Q: What surface of the target, a DUF4412 domain-containing protein from Pseudomonadota, does this nanobody cover?

Target: MFKQLATMAILFFAQAAYAEWIFVNKVDEFTDKQVRYAAYSDAEHRVQLSYEGKAVWVFISRKKIGTIEPNGLIEIRVDKNKPRVIDPVKSKQLEKLLGQSTFQWEPATVGFLLWHGAEEEGCGYIGELLQGQELKVRYQISSLERDTFSASLVGAKQIIVNGLGLTKCGQ

Starting nanobody: QVQLQESGGGLVQAGGSLRLSCVASGRISSDADRVWFRQAPGKERKFVAAILEFFPMYAESVKGRFTISRDNAKNTVHLQMNSLKPEDTAVYYCHSLGDEDLDQYWGKGTQVTVSS

Predicted starting complex, target first:
């Protein structure tokens, strides 16, 4: 009786493991550079955070069939906080003015900059992520169609801190 | 008519402070990104500071001395300039993109002169 309940609980947790945060901390064997990131993944989407060269990037990947609209708006929101809107067309124009990449697009992945600077100068949007319980994401797959998903932030704080190698933000 | 209007420039001794303002009207929302540039005589226009969707950004030459902030109730972005140096002497321009048209908008500039 009890062993079968434990077996069912293990199988149930195995299904839940597809929707979780993890972190990676390793040295790339070819470049000798530290590779650190935190990522959420479920069956349909991935959210990856990385901190390299004083830049915090987020990458949102679609695992489903179809592509992300190249010029479609991307929206993110932590809990009931102010939604943030990324317009790829505006981002590309700003990139020319600033000399700093702020947005990347591939058919299945968009990336954008959440912070640029040392932690002593501030944390940017990372502070909001570290204090939140839910990250909502909406993006376009065509001019008329959008997809939306949520990534739980419950229990993710330490994983994100470790994955980004933060020493001040989140402390 | 969409306009950006800079103010707050002037003559100041080295080590002094000035506070620039950029007031937006028309198609430029209070939330729009704002970028400060400066142009010294005979030089190219150079990036100084920006206040973007997620974070402020600064040129290395002004980090720790300049602070950008916004007052959305007044459609105004401020550039607080401390510890000014003669090298900061320039015309300072405010820039933004329009909300709907994505055209570039520039103010007429405000002169900052820092004497030795």
């Amino acid at each position: 009786m009890f062993k079968q309940l434990a077996t069912m609980a293990i199988l149930f947790f195995a299904q839940a493991a597809y929707a979780e945060w993890i972190f990676v901390n390793k040295v790339d064997e070819f470049t000798d550079k530290q590779v650190r990131y935190a990522a959420y993944s479920d069956a349909e989407h991935r959210v990856q955070l990385s901190y390299e060269g004083k830049a915090v990037w987020v990458f949102i990947s679609r695992k489903k069939i179809g592509t992300i609209e190249p010029n479609g708006l991307i929206e993110i929101r932590v809990d009931k906080n102010k939604p943030r809107v990324i317009d790829p067309v505006k981002s590309k124009q700003l990139e020319k003015l600033l000399g700093q990449s702020t947005f990347q697009w591939e058919p299945a992945t968009v990336g954008f900059l959440l912070w640029h600077g040392a932690e002593e100068e501030g944390c940017g949007y990372i502070g909001e992520l570290l204090q939140g319980q839910e990250l909502k994401v909406r993006y376009q797959i065509s001019s008329l169609e959008r997809d939306t998903f949520s990534a739980s932030l419950v229990g993710a704080k330490q994983i994100i801190v470790n994955g980004l190698g933060l020493t001040k933000c989140g402390q | 008519q969409v306009q950006l209007q800079e103010s707050g420039g002037g003559l100041v001794q080295a080590g002094g402070s000035l506070r620039l303002s950029c007031v937006a009207s028309g198609r430029i929302s209070s939330d729009a990104d704002r970028v400060w540039f400066r142009q010294a005589p005979g030089k190219e226009r150079k990036f100084v500071a920006a206040i973007l969707e997620f974070f402020p950004m600064y040129a290395e030459s002004v980090k720790g001395r300049f602070t950008i902030s916004r007052d959305n109730a007044k459609n105004t972005v401020h550039l607080q300039m401390n510890s000014l140096k003669p090298e900061d002497t320039a015309v300072y321009y405010c820039h933004s993109l329009g909300d709907e048209d994505l055209d570039q908008y520039w103010g007429k500039g405000t002169q900052v002169t820092v004497s030795s």

A: It covers a helical stretch and the neighbouring strands, a mix of hydrophobic and charged side chains. With each chain numbered sequentially rather than by an antibody scheme, the binder's CDR3 lies along the target's helix around Lys90 and Gln93, while CDR2 reaches the strands around Arg84 and Leu114. All structures and binding outcomes here are computed, not measured.

Q: Is the predicted effect of the binder change Met57Leu on affinity positive, negative, or null?

A: Null. This CDR2 methionine rests against the target's Gln100. Leucine, similarly hydrophobic, keeps that contact and adds the target's His116 without apparent benefit, so the starting design stays.

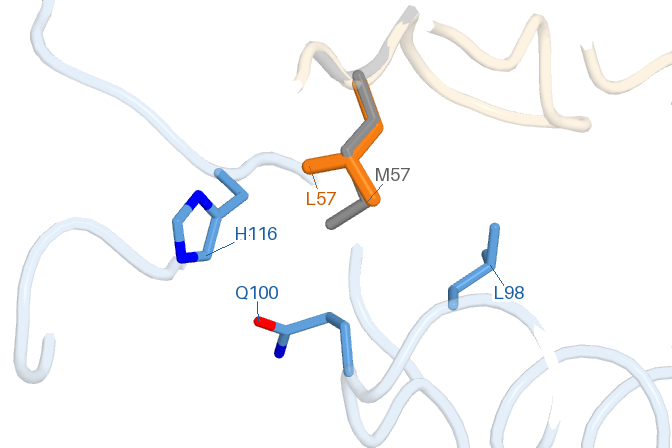
Met57Leu near the target's Leu98, Gln100 and His116, with the old side chain gray, the new one orange and target residues blue. These views use one predicted model apiece and draw its polar contacts as dashes; some don't hold up in repeat predictions, and the text doesn't count them.

Q: Is the Gly98Asp variant predicted to bind more strongly than the best design so far?

A: No, more weakly. The CDR3 glycine only grazes the target's Lys90, and aspartate finds no stable partner. The binder's Leu52 also loses the target's Leu98. Perhaps the loop needs glycine's flexibility.

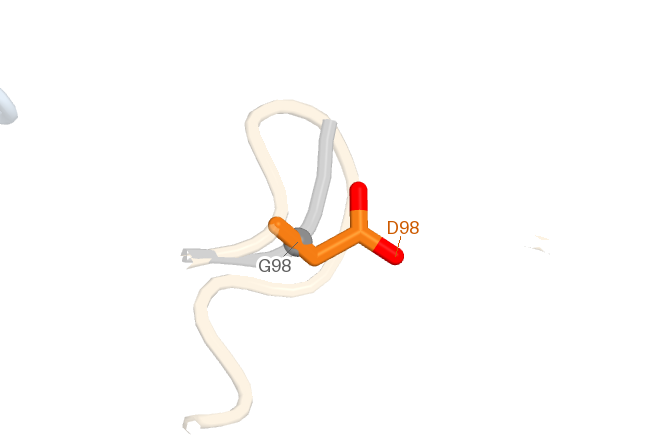
Gly98Asp, with no target residue close enough to be drawn.

Q: For Leu97Ile in the binder, is the prediction a gain, a loss, or a wash?

A: A gain, and the change is kept. This CDR3 leucine lies against Lys90 and Gln93 of the target helix. Isoleucine holds both and also reaches the target's Leu94, while the binder's Leu102 gains a backbone hydrogen bond to Gln93. Branching closer to the backbone seems to fit this helix better.

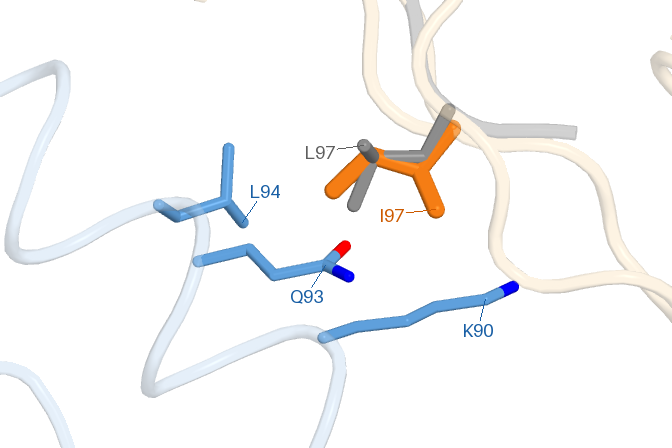
Leu97Ile beside the target's Lys90, Gln93 and Leu94.

Q: Is the modelled effect of Phe54Leu on affinity positive, negative, or null?

A: Positive, so it joins Ile97 in the best design so far. The CDR2 phenylalanine sits in a largely hydrophobic patch formed by the target's Ile76, Arg84, Ile86, Phe112, Leu114 and Tyr125. Leucine keeps all but Leu114. The contacts don't explain the gain, though a smaller side chain may fit with less strain.

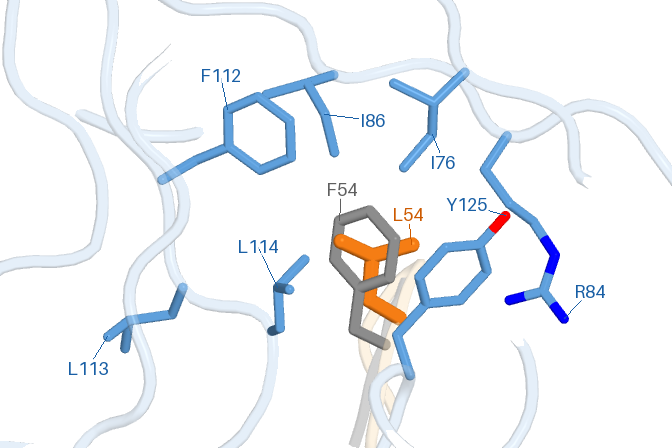
Phe54Leu among the target's Ile76, Arg84, Ile86, Phe112, Leu114 and Tyr125.

Q: Is Glu53Arg expected to make a stronger binder than the best design so far?

A: No, a weaker one. The CDR2 glutamate lies against the target's Arg84 and Val85 and hydrogen-bonds to the Val85 backbone. Arginine retains only a backbone hydrogen bond to Arg84 and brings positive charge near the target's Lys90. Lost contacts and repulsion probably both contribute.

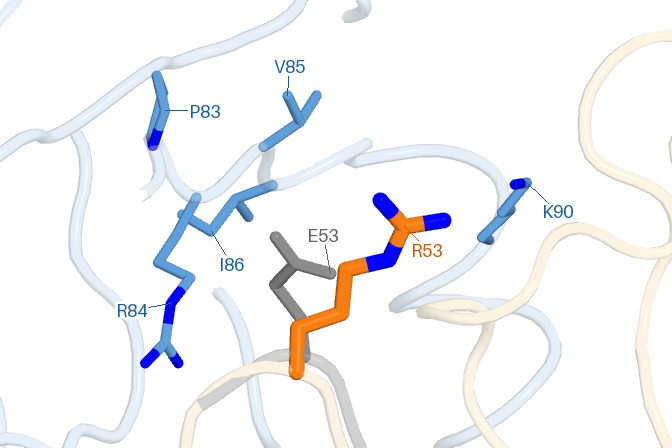
Glu53Arg near the target's Arg84, Val85 and Lys90.

Q: Does Ile97Pro come out as a predicted gain, loss, or wash?

A: A large loss. Proline gives up isoleucine's hold on the target's Lys90, Gln93 and Leu94. The binder's Asp33, His95 and Leu102 also lose the target's Leu94, Leu97 and Val89, respectively, although Leu102 now leans on Gln93. Proline's rigid ring may reshape CDR3.

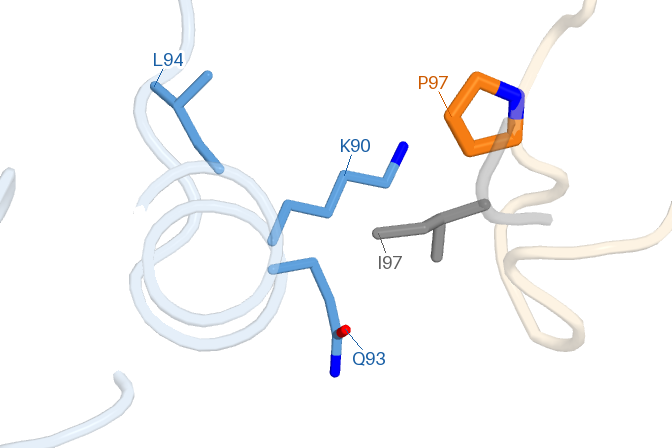
Ile97Pro beside the target's Lys90, Gln93 and Leu94.

Q: Is the computed effect of Leu52Gln on affinity positive, negative, or null?

A: Negative. This CDR2 leucine only brushes the target's Leu94 and Leu98, and glutamine brushes Leu94 alone. The binder's Met57 picks up Leu98, but its Asp33 and Ile97 lose Leu94, and its Leu54 loses the target's Ile76. Leu52 may act as a hydrophobic support for its neighbours.

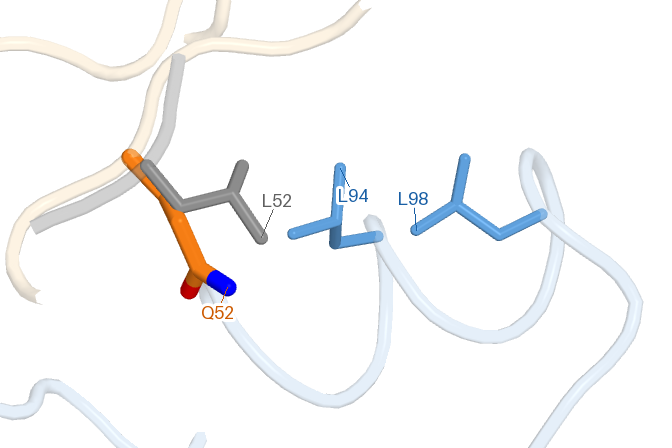
Leu52Gln near the target's Leu94 and Leu98.

Q: Is Leu102Tyr a stronger binder in the predictions than the best design so far?

A: Yes, stronger, and it is carried forward with Ile97 and Leu54. The CDR3 leucine touches the target's Val89 and Lys90, with a backbone hydrogen bond to Gln93. Tyrosine preserves all that, and also lies against the target's Asp87 and hydrogen-bonds to it. A ring tipped with a hydroxyl seems well matched to a nonpolar surface ending in a carboxylate.

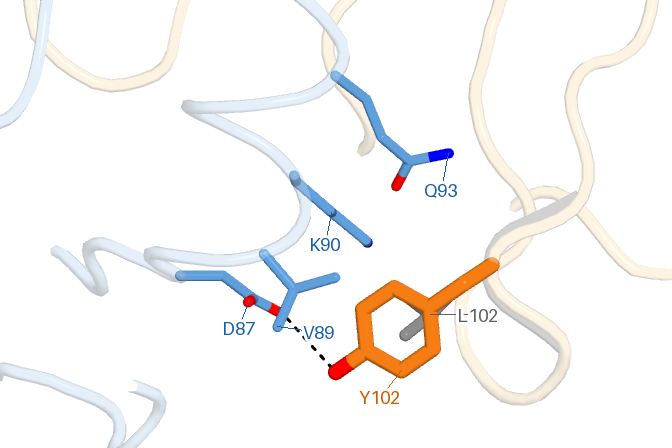
Leu102Tyr beside the target's Asp87, Val89, Lys90 and Gln93.

Q: And Tyr102Phe: modelled gain, loss, or wash?

A: A loss. Phenylalanine keeps the contacts with the target's Val89, Lys90 and Gln93 but lets go of Asp87. Only the hydroxyl is missing, which suggests that its hydrogen bond matters.

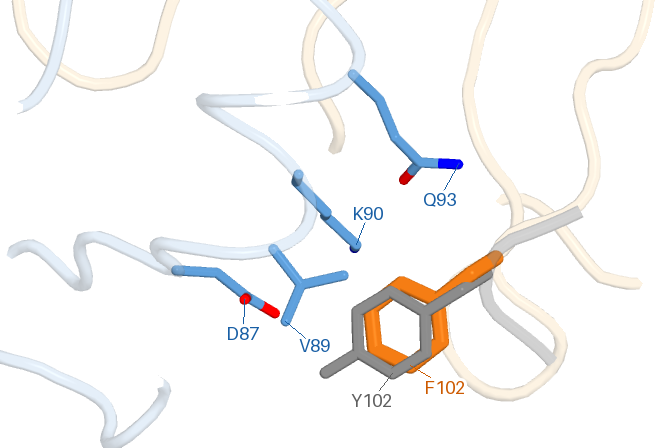
Tyr102Phe beside the target's Asp87, Val89, Lys90 and Gln93.

Q: Is the expected effect of Ile97Arg on affinity positive, negative, or null?

A: Strongly negative. Where isoleucine nestles against the target's Lys90, Gln93 and Leu94, arginine merely skims Gln93. The binder's Asp33 loses Leu94 and its Tyr102 loses the bond to Gln93, though Met57 gains the target's Leu98. A long, charged chain seems a poor substitute for compact hydrophobic packing.

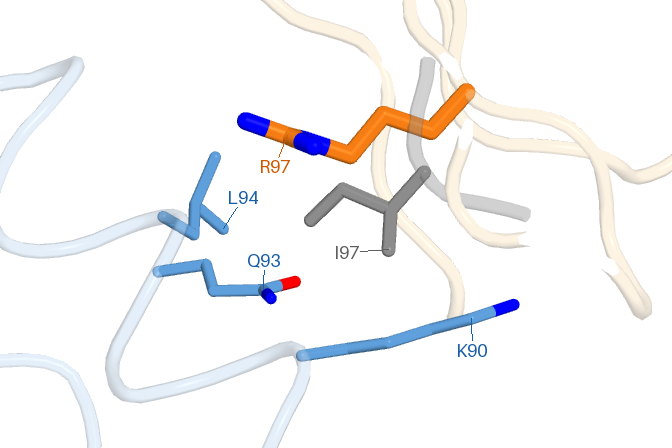
Ile97Arg beside the target's Lys90, Gln93 and Leu94.

Q: Is Phe55Pro predicted to bind more tightly than the best design so far?

A: No, far more weakly. The CDR2 phenylalanine spans the target strand from Leu113 through Leu114 and Trp115 to His116, and proline falls short of His116. The binder's Glu53 loses its bond to the target's Val85, and framework Lys63 loses its salt bridge with the target's Glu121. Glu53 and Met57 find new contacts, which suggests the loop shifts into a poorer fit.

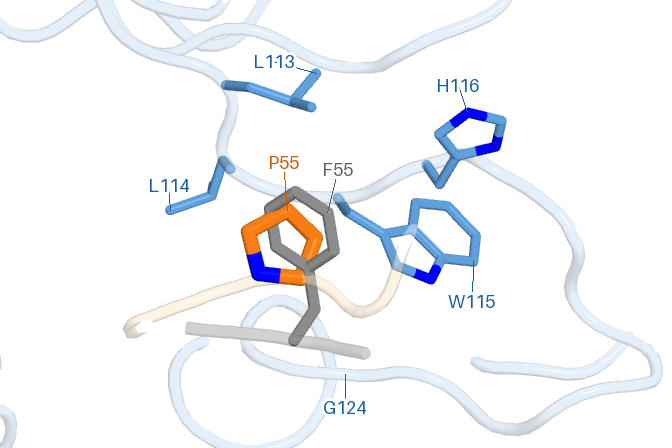
Phe55Pro along the target's Leu113, Leu114, Trp115 and His116.

Q: What is the prediction for Leu54Glu: gain, loss, or wash?

A: A large loss. Leucine fills the target's hydrophobic patch, by now touching Leu114 as well. Glutamate abandons that packing and sits near the target's like-charged Glu128. The binder's Leu52 gains the target's Leu94, but Glu53 loses its hydrogen bonds to Arg84 and Val85. Charge here probably unseats this part of CDR2.

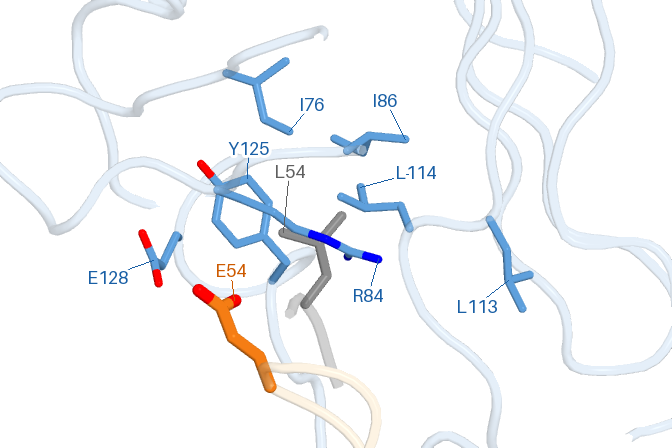
Leu54Glu near the target's Ile76, Ile86, Leu114, Tyr125 and Glu128.

Q: Is the predicted effect of Tyr102Gly on affinity positive, negative, or null?

A: Negative. The backbone hydrogen bond to the target's Gln93 survives, as it needs no side chain. The contacts with Asp87, Val89 and Lys90 disappear, which likely explains the drop.

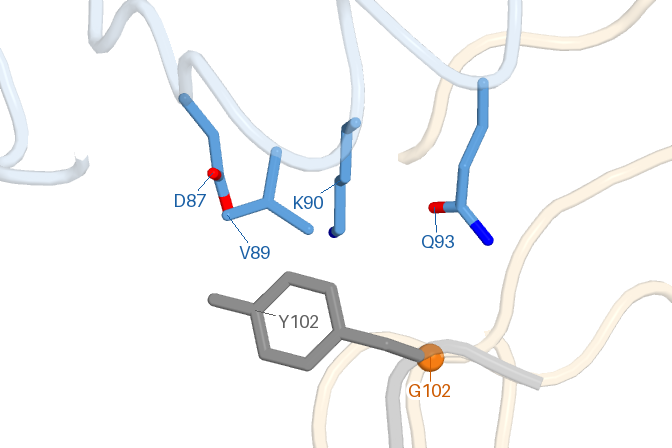
Tyr102Gly beside the target's Asp87, Val89, Lys90 and Gln93.

Q: Is Leu52Thr modelled as a stronger binder than the best design so far?

A: No, weaker. Like glutamine, threonine keeps a faint touch on the target's Leu94 but none on Leu98. The binder's Leu54 gains a backbone hydrogen bond with the target's Tyr125, and Pro56 meets Trp115. However, the binder's Asp33, Glu53 and Leu54 lose packing against Leu94, Val85 and Ile76, respectively, again suggesting a supporting role for leucine.

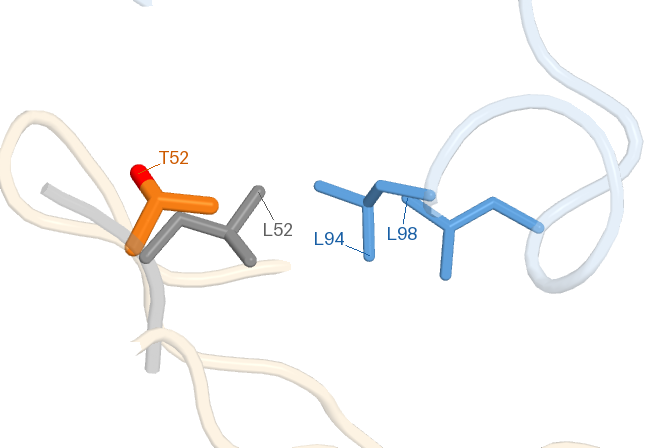
Leu52Thr near the target's Leu94 and Leu98.

Q: Is Tyr102Thr a computed gain, loss, or wash?

A: A loss. Of tyrosine's contacts, only the backbone bond to the target's Gln93 remains, although the binder's Glu53 picks up the target's Ile86. Threonine has a hydroxyl too, but is presumably too short to bring it to Asp87.

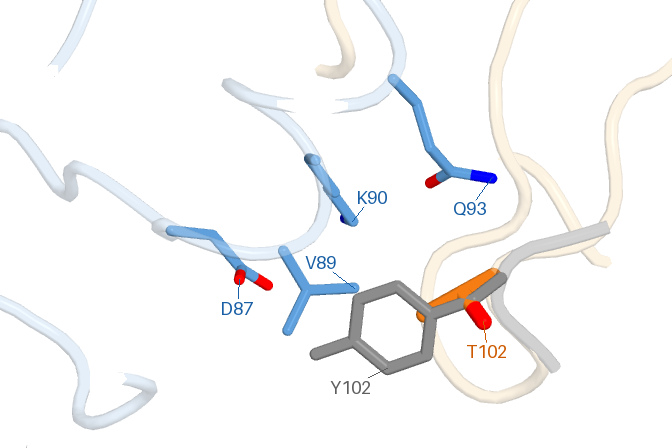
Tyr102Thr beside the target's Asp87, Val89, Lys90 and Gln93.

Q: Is the expected effect of Tyr102Asp on affinity positive, negative, or null?

A: Negative. Aspartate keeps the backbone bond to the target's Gln93 but loses the packing on Val89 and Lys90. It also puts a negative charge near Asp87, where tyrosine offers a hydrogen bond, so repulsion may add to the cost.

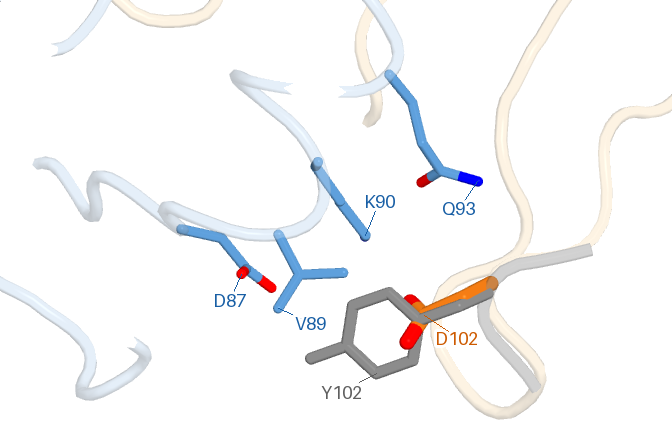
Tyr102Asp beside the target's Asp87, Val89, Lys90 and Gln93.

Q: Which design is best overall?

A: The one combining Phe54Leu+Leu97Ile+Leu102Tyr. It is predicted to bind far better than the start, and its interface is modelled with confidence.

Final nanobody: QVQLQESGGGLVQAGGSLRLSCVASGRISSDADRVWFRQAPGKERKFVAAILELFPMYAESVKGRFTISRDNAKNTVHLQMNSLKPEDTAVYYCHSIGDEDYDQYWGKGTQVTVSS

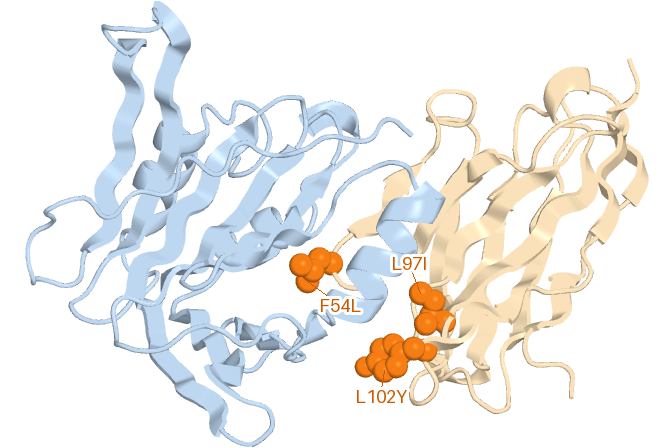
The whole final complex, with the target pale blue, the binder pale orange and the side chains that differ from the start as orange spheres.

Q: What does this target want from a binder?

A: The predictions favor a grip on both the strands and the helix. In the binder's CDR2, they favor leucine at 54 for the hydrophobic patch, phenylalanine at 55 along the strand, glutamate at 53 beside the target's Arg84 and Val85, and leucine at 52 as an apparent support. Position 57 accepts methionine or leucine.

In CDR3, they favor a compact, branched isoleucine at 97 against the helix, glycine over aspartate at 98, and tyrosine at 102, long enough to cover the target's Val89 and Lys90 while hydrogen-bonding to Asp87. Salt bridges from the binder's Asp31, Lys63 and Asp99 to the target's Lys82, Glu121 and Lys90, respectively, also appear in the final model, though no variant changes those positions.

The largest predicted penalties come from proline at binder positions 55 or 97, glutamate at 54 and arginine at 97. The predictions also disfavor polar replacements at 52, short or hydroxyl-free side chains at 102, and like charges placed near the target's Lys90 or Asp87.